Researcher: The target is a putative polyhydroxyalkanoic acid system protein: MSAIHIHRHHQLGLPQARNIARQWATKAERKFDLRCHYISGDAQDTVRFERSGIQGTLQVRADQFELSAQLGFLFSAFAPSIEAQIAAQIDSLLHAHSTQPA

The starting nanobody, numbered sequentially, is: EVQLVESGGRLVRTGGSLRLSCAASGSTFSNLLFGWFRQAPGKEREVVALIDVDVGSTWHADFVKGRFTISRDNAKNTVYLQMNSLKPEDTAVYYCAAMLLEDFRFYWGQGTQVTVSS

Structure prediction before any mutation:
Amino acid sequence: MSAIHIHRHHQLGLPQARNIARQWATKAERKFDLRCHYISGDAQDTVRFERSGIQGTLQVRADQFELSAQLGFLFSAFAPSIEAQIAAQIDSLLHAHSTQPA
Amino acid sequence: EVQLVESGGRLVRTGGSLRLSCAASGSTFSNLLFGWFRQAPGKEREVVALIDVDVGSTWHADFVKGRFTISRDNAKNTVYLQMNSLKPEDTAVYYCAAMLLEDFRFYWGQGTQVTVSS
């Protein structure tokens, strides 16, 4: 079993971070065939995601995203590349938000 | 659909050498991450070596370091495993596998048998 961890700081505030996290979850369900469950909290939200061979969480805070996942045997062989691809998707959403007015 | 075709597995003596080939088709080669895996009878499949054919970075399992080398020829859409100093415990079916970076789909070859005799 291999684990991945992605940490990204931002200045969005919680409402906008929630918007981005919901976009991530929708895209991850379609792109990676994940099943996502969005759990709202007071100071942070959690997106729980899973498929055969991948399970983890995305923590959503006013100033950061933190993703942790455990990879099954086949996916663990490519863990650095999977981590990079997931990170790039998060970065793309953060970048797209920062280049759009409001 | 990605298709992977392995070749090169055969019977060799201990201390011998062998090169396996994995020809890929059906997708852009540089969008794939490749690995060689092996499975001996009664054992779980294990990763032997990995390559990102776009940038050329490689990884090798400790049990094969110094003996096996993964490589690529992008012009031929082919990944290789050079196997030197072969031991009887290297006896296994060797599989080429690829993961498509876009969606994490896996593709497997049919496997090629490597048998190392004493």

Modeller: All structures and binding outcomes here are computed predictions, not measurements.

Researcher: What does the binder replacement Met99Trp do to binding strength?

Modeller: Predicted strength decreases. Met99, in CDR3, rests against the target's Phe78 and Ile82, whereas the tryptophan variant has no reliable placement. The rigid ring may be too bulky here.

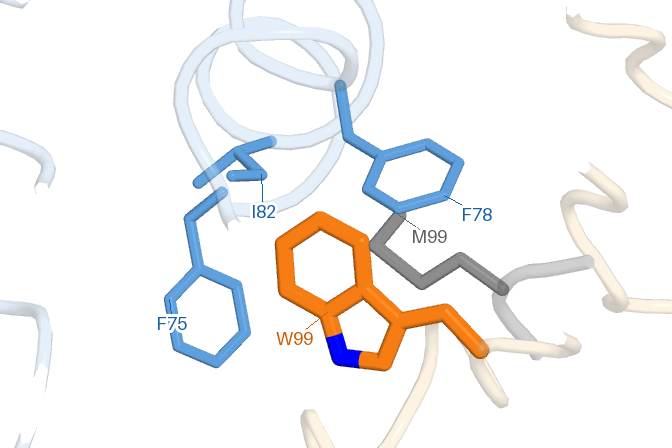
Met99Trp beside target Phe75, Phe78 and Ile82, with the old side chain gray, the new one orange and target residues blue. Throughout, dashed lines are the polar contacts of just the one model drawn; the text counts only contacts that most of the models share.

Researcher: Does Phe106Arg make a weaker binder?

Modeller: Yes, it is predicted to be weaker. This CDR3 phenylalanine lies against target Leu74, Phe75 and Phe78. With arginine the binding arrangement becomes uncertain, plausibly because a charge suits that greasy patch poorly.

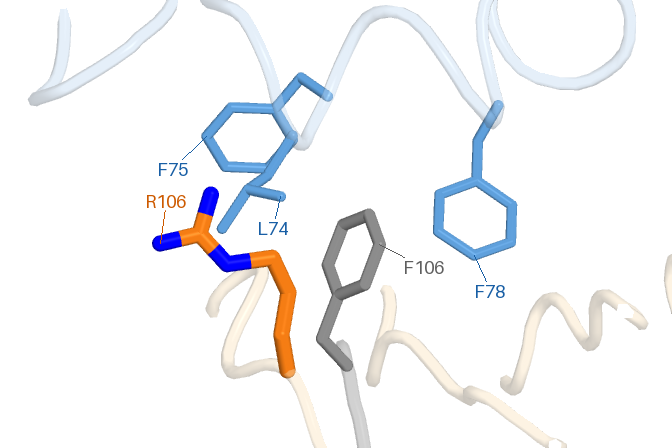
Phe106Arg beside target Leu74, Phe75 and Phe78.

Researcher: Rate Phe104His: helps, hurts, or neutral?

Modeller: It hurts predicted binding. Phe104, in CDR3, meets target Phe32, Ile82, Gln85 and Ile86. Histidine may be too polar for these mostly hydrophobic neighbours, though its own contacts cannot be assigned reliably.

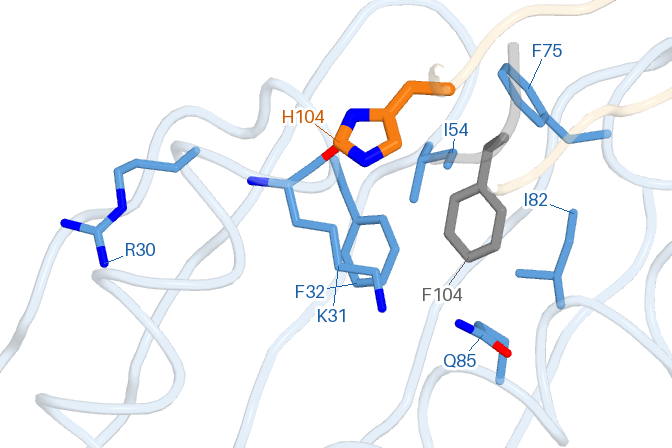
Phe104His laid onto the earlier design's pose, near target Phe32, Ile54, Ile82 and Gln85.

Researcher: Following Phe34Met + Glu102Met, how does the binder compare with the reference, our best design so far?

Modeller: It is expected to bind worse. Phe34 in CDR1 only grazes target Phe78, and Glu102 in CDR3 only grazes target Lys31, Phe32 and Gln85. The variant gives no trustworthy complex, and those marginal contacts do not explain why.

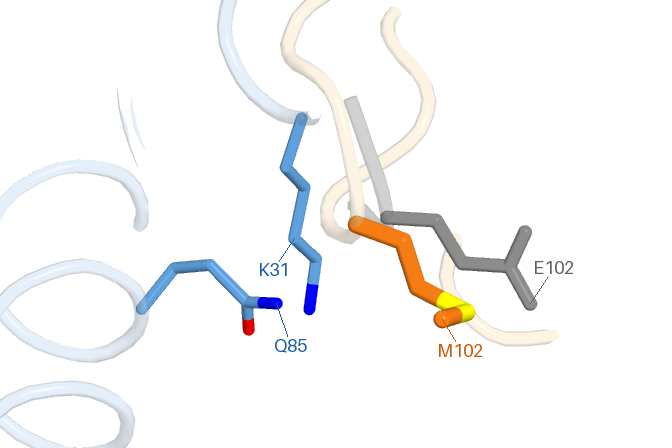
Glu102Met beside target Lys31 and Gln85.

Researcher: For Leu33Ile + Phe104Met, which way does binding move?

Modeller: Downward, in the prediction, so the start remains the reference. Leu33 in CDR1 contacts target Phe78 and Ser81, while Phe104 occupies the patch around target Phe32 and Ile82. Both replacements stay hydrophobic, yet the binder's placement becomes doubtful. Shape may matter, but either change could be responsible.

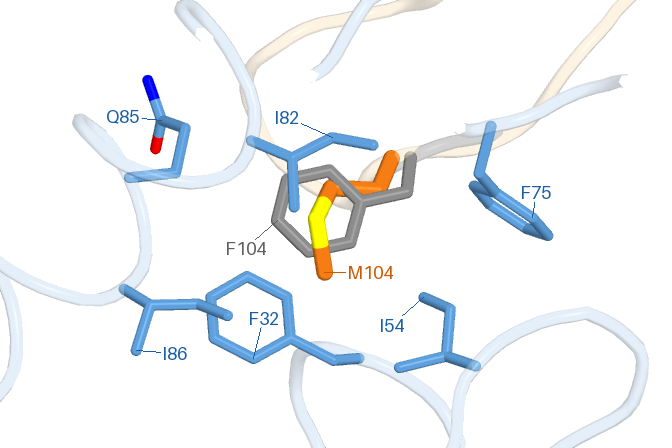
Phe104Met among target Phe32, Ile54, Ile82, Gln85 and Ile86.

Researcher: What is the impact of Met99Leu + Phe104Leu?

Modeller: Predicted binding strength increases, and both replacements enter the reference. Leu99 keeps methionine's contacts with target Phe78 and Ile82. Leu104 retains target Phe32 and Ile82, gives up Gln85 and Ile86, and adds a backbone hydrogen bond to Arg51. Compact leucines may let the loop settle better, although this round cannot divide the credit.

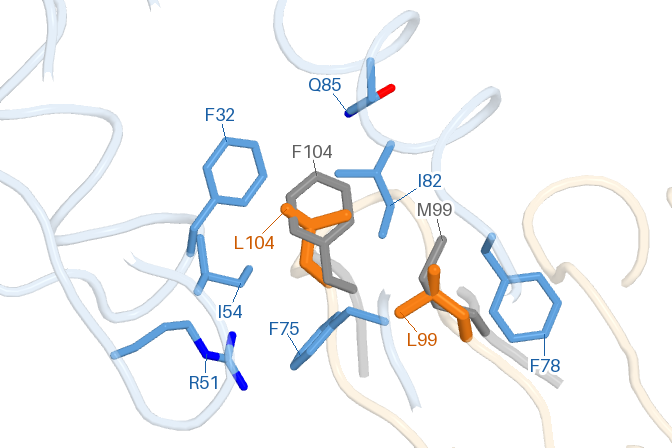
Met99Leu + Phe104Leu with target Phe32, Arg51, Phe78 and Ile82.

Researcher: Does Glu102Asp weaken binding?

Modeller: No, the prediction is about equivalent, and Glu102 stays. Glutamate skims target Lys31, Phe32 and Gln85. The shorter aspartate keeps the charge and makes a backbone hydrogen bond to Gln85, while binder Leu33 loses target Ser81. These changes may offset each other.

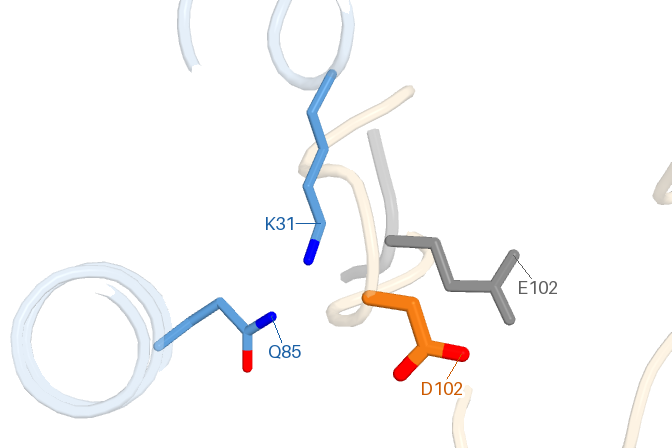
Glu102Asp beside target Lys31 and Gln85.

Researcher: Does Leu33Tyr help, hurt, or make no difference?

Modeller: It hurts computed binding. Tyrosine touches target Phe78 and Ser81 just as leucine does, and binder Leu101 even gains packing against target Gln85. The contacts leave this decline unexplained.

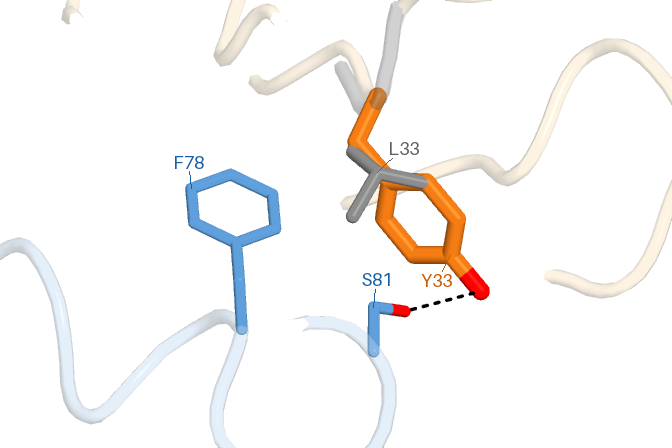
Leu33Tyr beside target Phe78 and Ser81.

Researcher: After Phe106Leu, how does the binder compare with the reference?

Modeller: It is predicted to bind comparably, so the reference stands. Leucine keeps target Phe78 but gives up the ring's packing against Leu74 and Phe75, suggesting that those contacts bring little net benefit from this position.

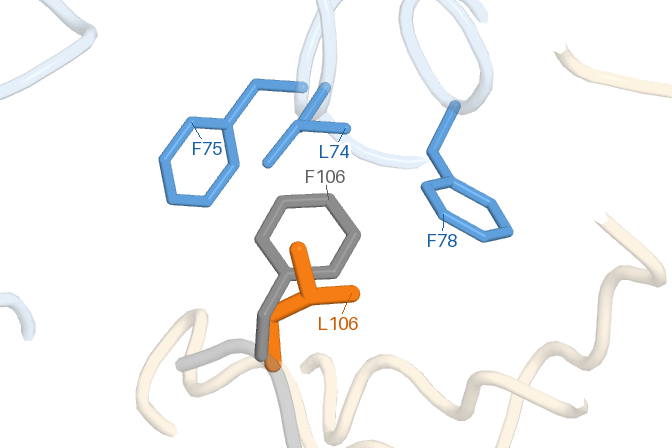
Phe106Leu beside target Leu74, Phe75 and Phe78.

Researcher: For Asp103Tyr, what is the direction of any change?

Modeller: Sharply upward: modelled binding improves greatly, making this the reference. Aspartate, in CDR3, only brushes target Lys31, Phe32 and Arg51, whereas tyrosine lies against Lys31. Binder Glu102 gains a salt bridge to that lysine, and binder Leu101 gains packing against target Ile82 and Gln85. In exchange, Leu101 loses its backbone hydrogen bond to Gln85, and binder Leu33 loses target Ser81. An aromatic ring can cover lysine's hydrocarbon stem, which may help seat the surrounding loop.

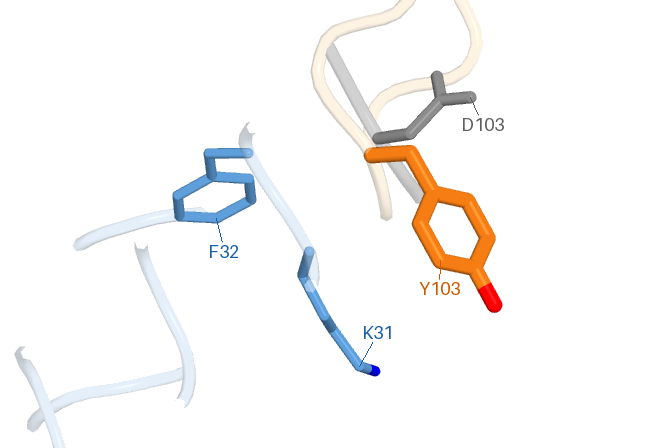
Asp103Tyr beside target Lys31 and Phe32.

Researcher: How does Phe34Glu + Leu104Val affect binding strength?

Modeller: Predicted strength falls steeply. In the reference, Phe34 grazes target Phe78, while Leu104 contacts target Phe32 and Ile82 and hydrogen-bonds to Arg51. No dependable arrangement emerges for the variant. Glutamate might disturb the nanobody's core, or valine might be too short; the pair cannot tell us which.

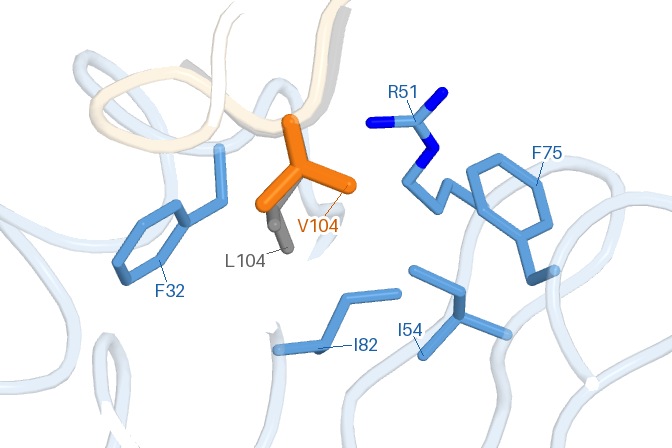
Leu104Val among target Phe32, Arg51, Ile54 and Ile82.

Researcher: Is the binder weaker with Phe106Gly?

Modeller: It is predicted to be stronger, in fact, and becomes the reference. The ring's packing against target Leu74, Phe75 and Phe78 shrinks to a faint touch on Leu74, and binder Glu102 loses its salt bridge. However, binder Leu99, Leu104 and Trp108 gain target Phe75, Ile54 and Phe73, respectively. Removing the side chain may give these neighbours room or flexibility to approach.

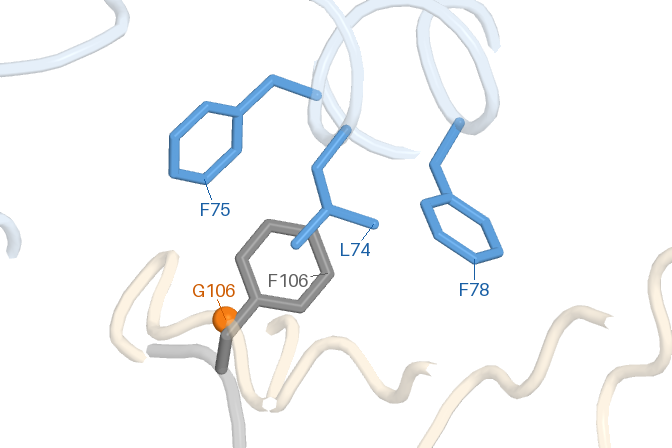
Phe106Gly beside target Leu74, Phe75 and Phe78.

Researcher: Is Phe34Trp + Gly35Val helpful, harmful, or neutral?

Modeller: Harmful to predicted binding. Both original CDR1 residues graze target Phe78. Tryptophan does likewise and valine makes fuller contact, but the binder's framework Phe37 loses target Leu74 and Ala77. Added bulk from either replacement may push the framework away.

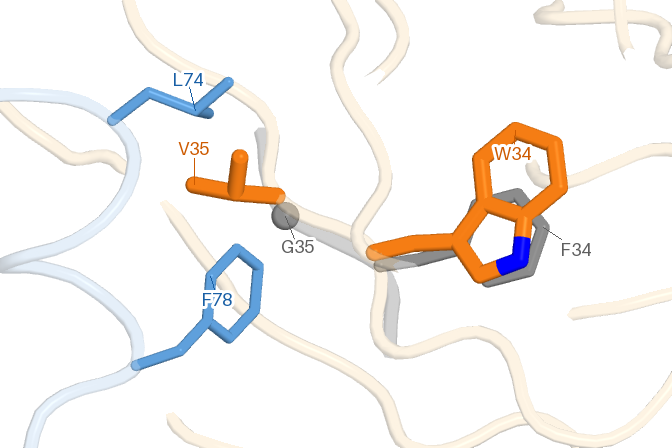
Phe34Trp + Gly35Val beside target Leu74 and Phe78.

Researcher: How does Leu99Trp + Tyr103Asn compare with the reference?

Modeller: It is expected to bind far worse. Trp99 keeps target Phe75 and Phe78 but trades Ile82 for Leu74, while Asn103 still meets target Lys31. Binder Leu50 gains target Leu74 and binder Trp59 gains Phe73. Meanwhile, framework Phe37 and Arg45 lose target Phe73, and Phe37 also loses Ala77. A bulky tryptophan shifting the interface would fit the first round, but losing tyrosine may matter too.

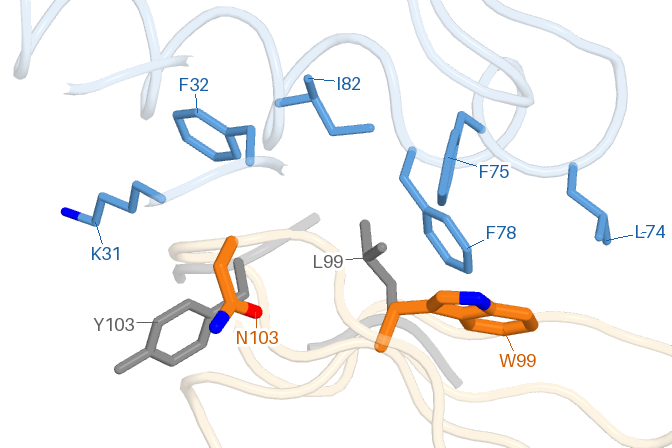
Leu99Trp + Tyr103Asn with target Lys31, Leu74, Phe75, Phe78 and Ile82.

Researcher: Which way does Leu33Gly take binding?

Modeller: Far downward, by prediction. Leucine sits against target Phe78, which glycine hardly reaches. The loss of hydrophobic cover, perhaps with a looser CDR1, is a likely cause. Since tyrosine also fares worse, size alone seems insufficient here.

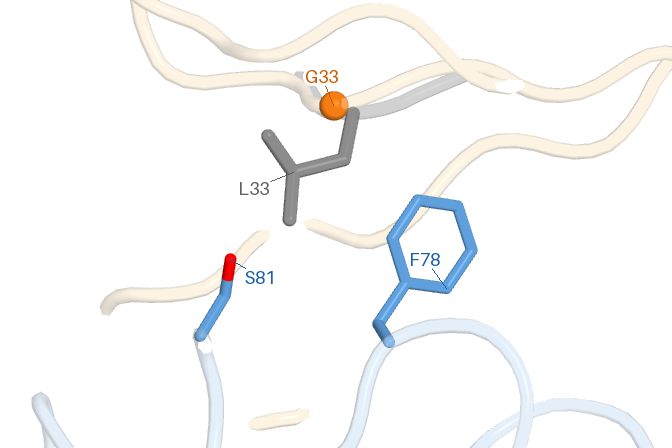
Leu33Gly beside target Phe78 and Ser81.

Researcher: What impact does Gly106Lys have?

Modeller: Computed binding strength decreases. Where glycine skims target Leu74, lysine presses against Leu74 and Phe75. Binder Glu102 regains its salt bridge to target Lys31, but binder Leu104 loses target Ile54. A long, charged side chain may undo the close fit that glycine allows.

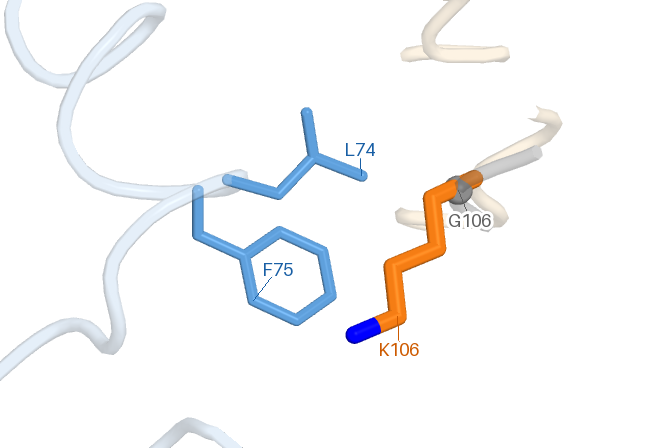
Gly106Lys beside target Leu74 and Phe75.

Researcher: Which design comes out best overall?

Modeller: The one carrying Met99Leu + Asp103Tyr + Leu at position 104 from Phe104Leu + Phe106Gly. It is predicted to bind far better than the start, with a confidently modelled interface: EVQLVESGGRLVRTGGSLRLSCAASGSTFSNLLFGWFRQAPGKEREVVALIDVDVGSTWHADFVKGRFTISRDNAKNTVYLQMNSLKPEDTAVYYCAALLLEYLRGYWGQGTQVTVSS

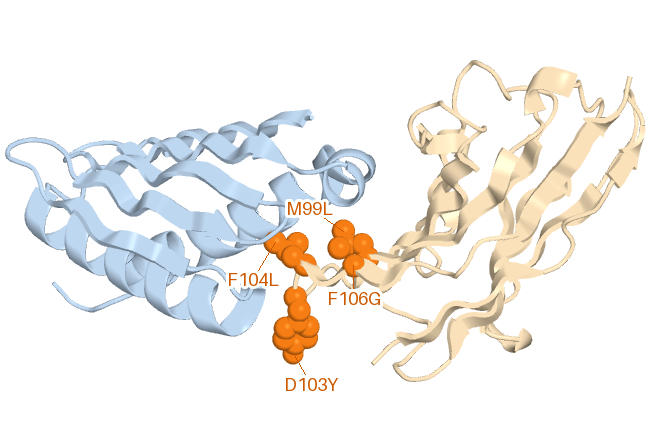
The final complex, with the target pale blue, the binder pale orange and side chains that differ from the start as orange spheres.

Researcher: What does this target want from a binder?

Modeller: The predictions favor close hydrophobic packing against its helices, largely by leucines. Binder Leu33, Leu50 and Leu99 gather around target Phe78, and binder Leu99, Leu101 and Leu104 around target Ile82. Leu104 also reaches target Phe32 and the strand residue Ile54, with a backbone hydrogen bond to Arg51. The binder's framework contributes too: Phe37, Arg45, Val47 and Trp108 all meet target Phe73.

They also favor tyrosine at binder position 103, joining Glu102 against target Lys31, and glycine at 106, which seems to leave room for its neighbours. They disfavor glycine or tyrosine at 33, tryptophan at 99, histidine at 104, long positive side chains at 106, and enlarging 34 and 35 together. An added contact appears worthwhile only when the rest of the interface still fits.